# An antibody interface with a DUF3168 domain-containing protein

The target was a DUF3168 domain-containing protein: MVHARTNIRRAFIDLLIGATDAGARIYDSRIYTLEKRSLPEIIVFSDHEEIITDTISWPRSQERSLRVSVECYVKSGNEVSSAVDNISAQVESLILASSNLGGICKDCRLEATDISLNNDGEQPVALASLVFAVLYRTLENSPEIIV

The starting antibody Fv, with heavy (HC) and light (LC) chains each numbered sequentially, was: VH: QVQLQESGPGLVAPSQSLSITCTVSGFSLTKYLVNWVRQPPGKGLEWLGMINHLGNKLYNSALKSRLSISKDNSKSQVFLKMNSLHTDDTARYYCARLIGVRYDYWGQGTTVTVSS VL: DIVLTQSPASLSASVGETVTITCRASGNEIIYLAWYQQKQGKSPQLLVYYTDELADGVPSRFSGSGSGTQYSLKINSLQPDDFGSYYCQHSDDEFTFGGGTKLEIK

Structure prediction before any mutation:
């Protein structure tokens, strides 16, 4: 059994792998620098979680809002803005149409998209960072079980 | 109940084309990914390619020039076409449902023999 | 483009024994490794995914482990139903299977 956050990231990966312009290049957490990678690729990670304990009987119930970032990297000569918009649309469609990640969470919503463009190399690279809020519950003594 | 079933020609001559149909039930091709995998007699499994729920395709790079995958969502069918057949293409051909990084349901497979 | 090498290619064992099958990746680190069982004349069936997660309905006497380029499937207390072929599988740019390990009853 793994932590619920790991299961949530795996649900994102399960929805995205093979389904976007990134093909099977969907990774859990950052591993390498862009200069060494095949593009397009997607990186899924979680870097923040807010927790509210909202019962008093032990084990207490915890409501958690997990931030899951989906970073989409593309490289294109003359059409990098279009390429990054295309892969962003694919990710949004797949995640938000999934009925709360296949029913494992209470809610999953897109909260922000940040797009950046790096023109310093031979071909432009664009990053779209899509930030999702995932709402779920656990019991205080069982962080691996979503209730 | 999830099921996949392959239907193919059985015997095909070299240099001709192979067409196999995977008919699925118990799930929608608009929500799940289907892959093609083959197994030559007495040998291991070889991934051929996939089609995702949006219709996008990915192919084994060594075979890409000869492969074509398509689907008809309304008929619940996925199609594999392979051109320029060789006797080495003799194998059992499977379709399988991909979820994440794993194949959770497989068809029974259909044997294709490439021979004069 | 990663090659998966399974060893041994075949082995014989008796009911009740414990066996270990290995899968080695060429080159880069593997993140997503799965194991499949294929009984004679049947389709493959998923046993393990994400290295060590058992698929639904798989007995706990099966276990996966590994990291980097070295992975193992362990079968404790072999049952008659466990004989057949075993394949590891990795997904990265493409989906790659190992060459297989045939497990035969002694």

All structures and binding effects here were computed rather than measured.

## The heavy-chain loops

The first design placed HC p.Gly100Trp in CDR-H3, and the prediction was that binding deteriorated. Tryptophan put a large aromatic group where there had been no side chain, but neither version had a reliable pose, so no contact explained the loss. The starting sequence remained the template, the best design so far and the basis for the next.

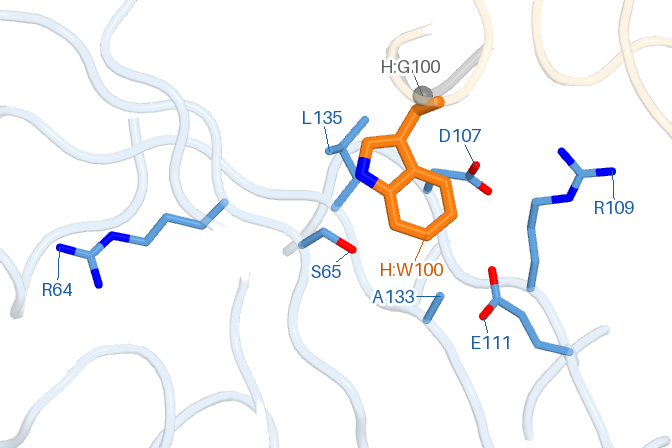
HC p.Gly100Trp is shown with the old binder laid onto the new pose, the old residue in gray, the new in orange, and target residues including Arg64, Arg109 and Glu111 in blue. Each close-up shows one of several predicted models, with close polar atoms joined by dashes; the discussion ignores those that don't recur across predictions.

Combining HC p.Asn52Gln in CDR-H2 with HC p.Gly100Ala was a predicted loss for binding. One substitution lengthened an amide side chain and the other added a methyl group. The antibody's placement remained uncertain, leaving the cause unknown, and neither was kept.

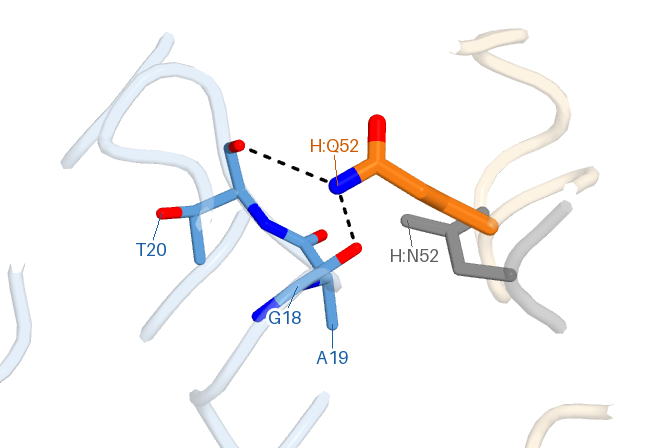
HC p.Asn52Gln is shown with target Gly18, Ala19 and Thr20.

With the template as the baseline, HC p.Gly100His raised predicted affinity. A defined complex emerged, with HC His100 against a target helix. It packed against target Arg10, hydrogen-bonded to that residue's backbone, and bonded to target Asp14 through both its own backbone and its side chain. The compact imidazole ring can donate and accept hydrogen bonds, which probably suited this polar surface better than glycine, alanine or tryptophan. This design became the template.

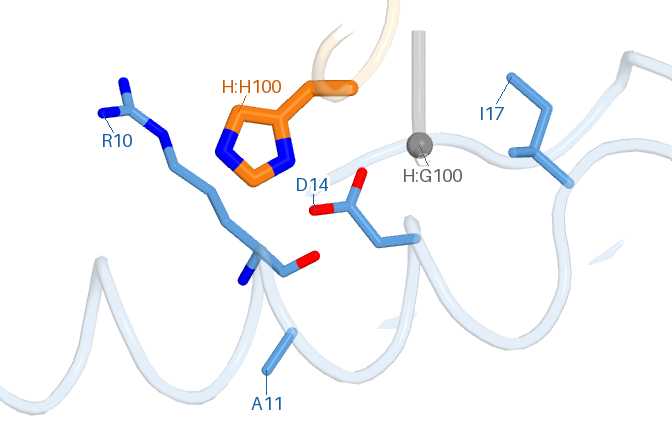
HC p.Gly100His is shown with target Arg10, Ala11, Asp14 and Ile17.

## Charged and polar positions on both chains

Taken as a pair, LC p.Glu29Ile and LC p.Ile31Lys in CDR-L1 appeared to disfavor binding strongly in the model. LC Glu29 had rested against target Arg37, and LC Ile31 had grazed target Arg30, whereas the variant could not be placed reliably. Removing an acid and adding a base near two arginines may have spoiled the charge match, although the effects were not separated. Both were discarded.

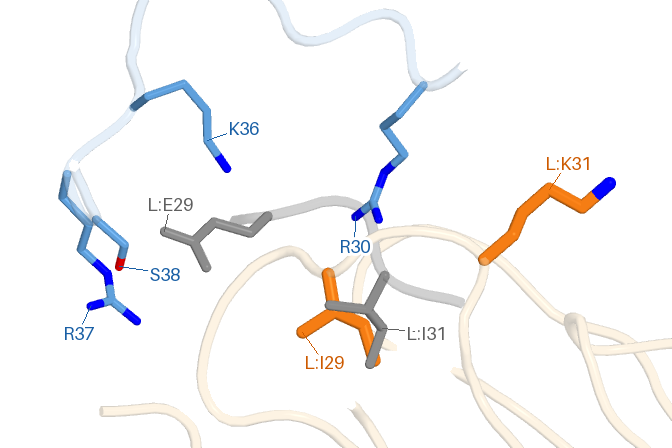
LC p.Glu29Ile and p.Ile31Lys are laid onto the earlier pose, with target Arg30, Lys36, Arg37 and Ser38.

In this model, HC p.His100Arg with HC p.Arg102Ser left the antibody worse at binding. Serine removed a positive charge that had lain near target Arg10, but the new arginine brought another and replaced the histidine bonded to target Asp14. The pose became uncertain, suggesting that any relief of repulsion was outweighed, and the template stood.

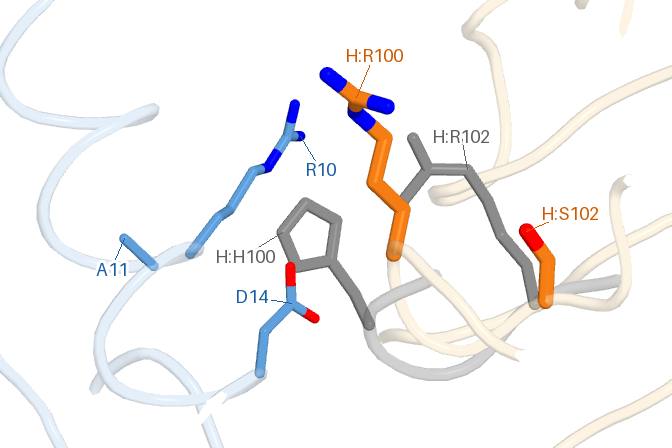
HC p.His100Arg and p.Arg102Ser are shown with target Arg10, Ala11 and Asp14.

As for LC p.Asp92Ile in CDR-L3, the variant was predicted to bind far worse. The aspartate had hydrogen-bonded to target Tyr27 and lain against target Arg25, with which it shared a backbone-to-backbone bond. Isoleucine gave no dependable pose and was rejected. Its side chain lacks both charge and a hydrogen-bond acceptor, a likely disadvantage beside an arginine and a tyrosine.

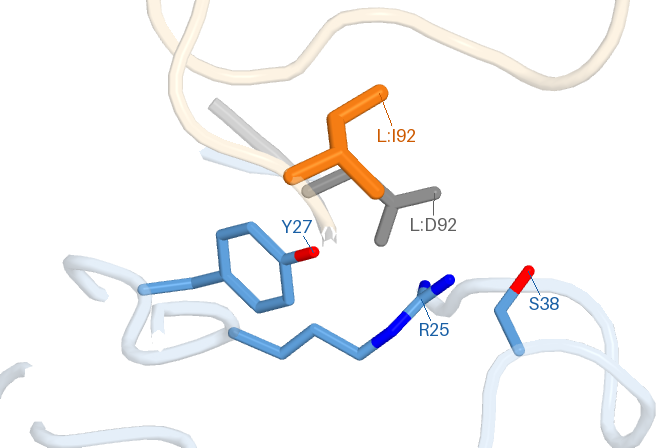
LC p.Asp92Ile is shown with target Arg25, Tyr27 and Ser38.

For HC p.Asn52Thr, the computed result was that binding deteriorated sharply. Asparagine had hydrogen-bonded to the backbone of target Ile17, in a loop, and with threonine the complex was no longer well defined. The shorter, branched side chain may have been unable to make a bond on which this template depended. The template was unchanged.

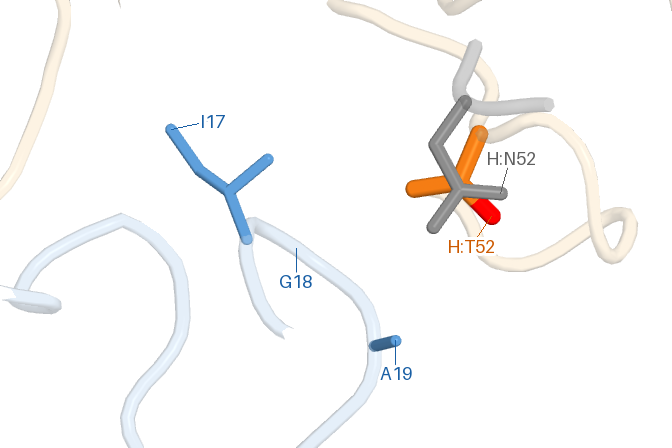
HC p.Asn52Thr is shown with target Ile17, Gly18 and Ala19.

## The target strand and its neighboring loops

HC p.Leu58Ile in CDR-H2, together with LC p.Ile31Gln, was a predicted gain for binding. HC Leu58 had covered target Gly23 and Ala24, whereas isoleucine met only Ala24. At LC position 31, a glancing contact with target Arg30 gave way to packing against target Tyr27 and Asp28 and a hydrogen bond to the Asp28 backbone.

An amide is a natural partner for exposed strand backbone, which may explain the gain, though neither substitution was tested alone. Both were carried forward, despite the loss of the bonds from HC His100 to the target Arg10 backbone and from LC Asp92 to the target Arg25 backbone.

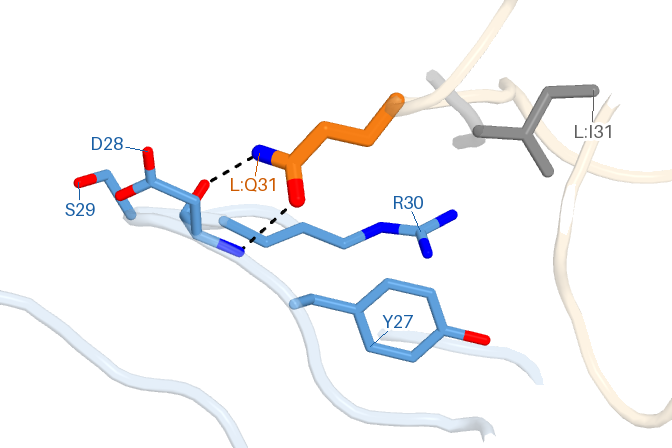
LC p.Ile31Gln is shown with target Tyr27, Asp28, Ser29 and Arg30.

Against this template, LC p.Gln31Lys with LC p.Asp92Ile greatly lowered predicted affinity. The replaced residues had both hydrogen-bonded to the target strand, glutamine at Asp28 and aspartate at Tyr27. Without them no trustworthy pose was found, and the pair was dropped. The isoleucine had already been damaging alone, so the lysine's share was unclear.

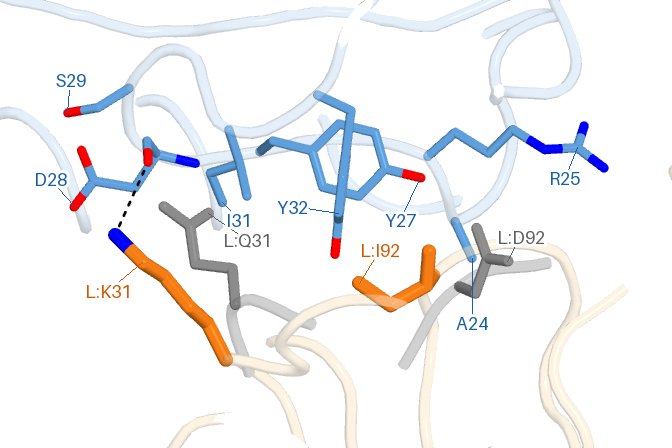
LC p.Gln31Lys and p.Asp92Ile are shown with target residues including Arg25, Tyr27 and Asp28.

Taken together, HC p.Val101His in CDR-H3 and LC p.Gln31Lys appeared to disfavor binding in the calculation. Valine had only brushed target Ile13, Asp14 and Ile17, while histidine packed against target Ile17 and Tyr27 and bonded to the Ile26 backbone. LC Lys31 gave up glutamine's bond to target Asp28. It lay against target Tyr27 and Tyr32, bonded through its backbone to target Arg30 and formed a salt bridge with target Glu41, but also approached the positive charge of target Arg37.

Elsewhere, LC Tyr32 lost its bond to the target Ile26 backbone. Repulsion and the lost strand bonds plausibly outweighed the new contacts, and the design was set aside.

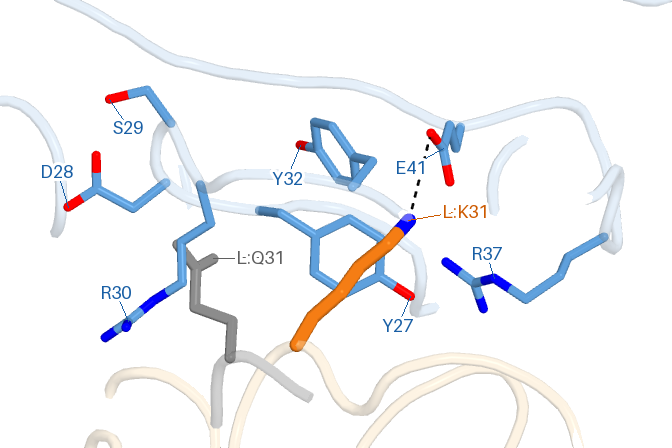
LC p.Gln31Lys is shown with target residues including Tyr27, Asp28, Arg37 and Glu41.

In this model, HC p.Val101His with LC p.Asp92Ile left the antibody much worse at binding. Histidine replaced valine's faint contacts with packing against target Ile17. LC Ile92 touched target Tyr27 but lacked the aspartate's hydrogen bond, suggesting that nonpolar contact there was a poor replacement. The template was retained.

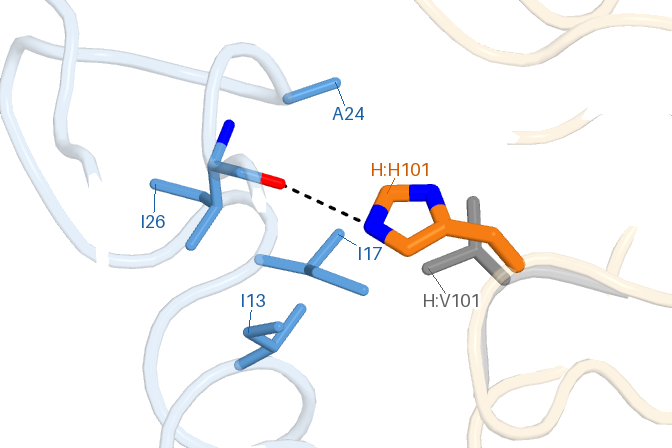
HC p.Val101His is shown with target Ile13, Ile17, Ala24 and Ile26.

## CDR-H2 and the end of the target helix

As for HC p.Asn52Thr with HC p.Val101His, this variant was predicted to bind better, and it became the template. HC position 52 exchanged its bond to the target Ile17 backbone for packing against target Gly18, while HC His101 settled against the Ile17 that valine had only skimmed. LC Asp92 gained packing and a backbone hydrogen bond with target Tyr27. HC Arg102 was no longer close to the like charge of target Arg10, although packing was lost between HC His100 and that arginine, and between HC His53 and target Leu15.

Both substitutions had previously appeared only in losing designs. Firmer contact with target Ile17 may have made the asparagine's bond dispensable, but the template had also changed since threonine was tried alone.

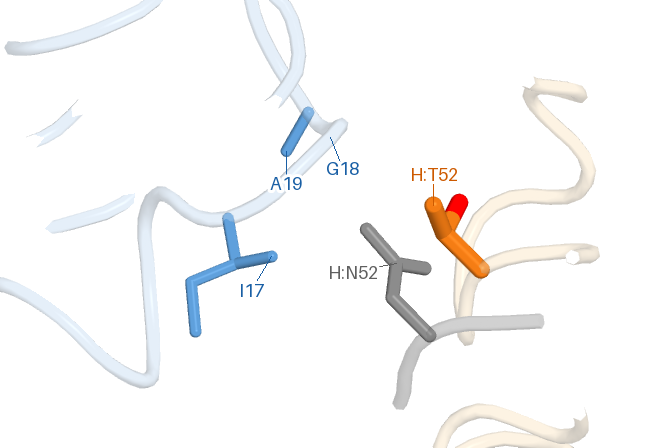
HC p.Asn52Thr is shown beside target Ile17, Gly18 and Ala19.

For HC p.Met50Leu in CDR-H2 with LC p.Tyr50Glu in CDR-L2, the prediction was that binding deteriorated. Methionine had lightly touched target Ile17 and Gly18, whereas leucine made no consistent contact. Tyrosine had packed against target Arg10, which glutamate scarcely reached despite its complementary charge. The salt bridge from LC Glu53 to that arginine also disappeared, as did the bond from HC Asn56 to the target Gly18 backbone.

New contacts from HC His53, His100 and His101 did not compensate, and neither substitution was kept. An aromatic ring may have held the arginine in place better than a second acid could.

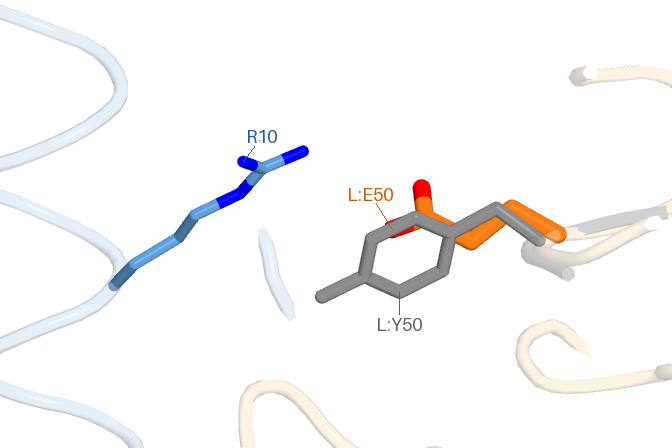
LC p.Tyr50Glu is shown with target Arg10, the old binder laid onto the new pose.

HC p.Leu54Val with the reversion HC p.Ile58Leu, both in CDR-H2, was a computed gain for binding. Valine preserved the contact with target Leu94. HC Ile58 had by then rested only on target Gly23, whereas leucine spanned Gly18, Gly23 and Ala24. Packing also appeared between HC Met50 and target Ile17, HC His53 and target Leu15, and HC Asn56 and target Ala19, although Asn56 lost its bond to the target Gly18 backbone. Small loop residues allow close approach, so a snugger overall fit was a plausible cause. Both substitutions entered the template.

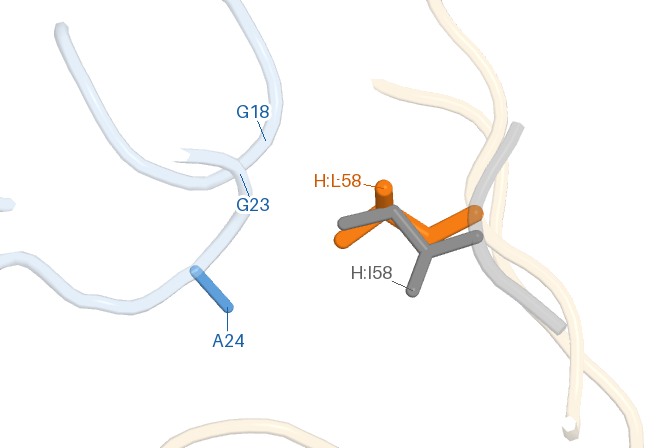
HC p.Ile58Leu is shown with target Gly18, Gly23 and Ala24.

## Acidic residues of CDR-L1 and CDR-L3

Relative to the template, LC p.Glu29His kept predicted affinity near baseline. The glutamate no longer had a persistent partner, and histidine packed against target Tyr32. That contact apparently added little, and it was not adopted.

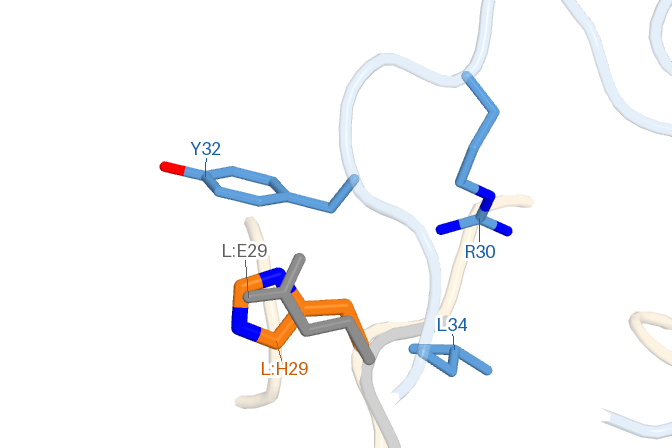
LC p.Glu29His is shown with target Arg30, Tyr32 and Leu34.

Taken as a pair, HC p.Ile99Lys in CDR-H3 and LC p.Asp93Glu in CDR-L3 appeared binding-neutral in the model. Lysine turned a marginal contact with target Asp14 into a salt bridge. Glutamate stayed against target Arg25 but lost the salt bridge made by the shorter aspartate, and LC Phe95 lost its packing with target Ala24. Gain and loss may have cancelled, and the template stayed as it was.

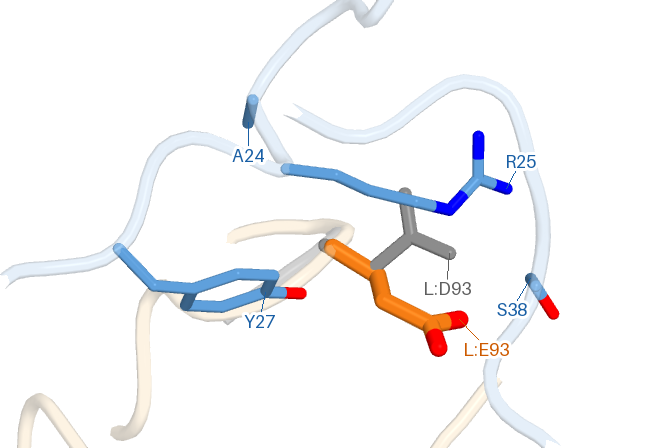
LC p.Asp93Glu is shown with target Ala24, Arg25, Tyr27 and Ser38.

## The interface as a whole

The best design carried HC p.Asn52Thr, p.Leu54Val, p.Gly100His and p.Val101His, with LC p.Ile31Gln. It had a confidently modelled interface and was predicted to bind far better than the starting antibody.

Its sequence was: VH: QVQLQESGPGLVAPSQSLSITCTVSGFSLTKYLVNWVRQPPGKGLEWLGMITHVGNKLYNSALKSRLSISKDNSKSQVFLKMNSLHTDDTARYYCARLIHHRYDYWGQGTTVTVSS VL: DIVLTQSPASLSASVGETVTITCRASGNEIQYLAWYQQKQGKSPQLLVYYTDELADGVPSRFSGSGSGTQYSLKINSLQPDDFGSYYCQHSDDEFTFGGGTKLEIK

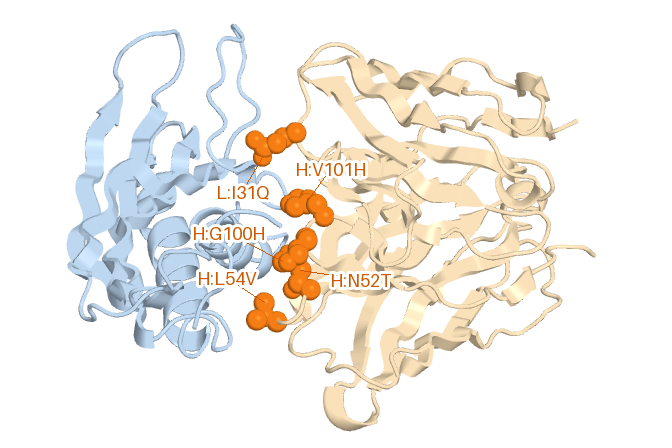
The final complex is shown with the target in pale blue, the binder in pale orange, and side chains that differ from the start as orange spheres.

At the target helix, the predictions favored histidine at HC position 100, hydrogen-bonded to target Asp14. This was the only gain traced to a single substitution. Target Arg10 was best met by an aromatic ring and an acid together, LC Tyr50 and Glu53.

Around target Ile17 to Ala24, they favored close packing. HC Leu33, Met50 and His101 gathered around Ile17, while HC Thr52, Asn56 and Leu58 covered the target's glycines and alanines. HC Thr52 was favored only in designs that also carried HC His101.

Along the target strand from Ile26 to Asp28, they favored hydrogen-bonding residues, namely LC Gln31, Tyr32 and Asp92, with LC Asp93 pairing with the adjacent target Arg25. They argued most clearly against replacing LC Asp92 with nonpolar isoleucine. They also disfavored every design with lysine at LC position 31 or arginine at HC position 100, both near target arginines, although neither was tested alone.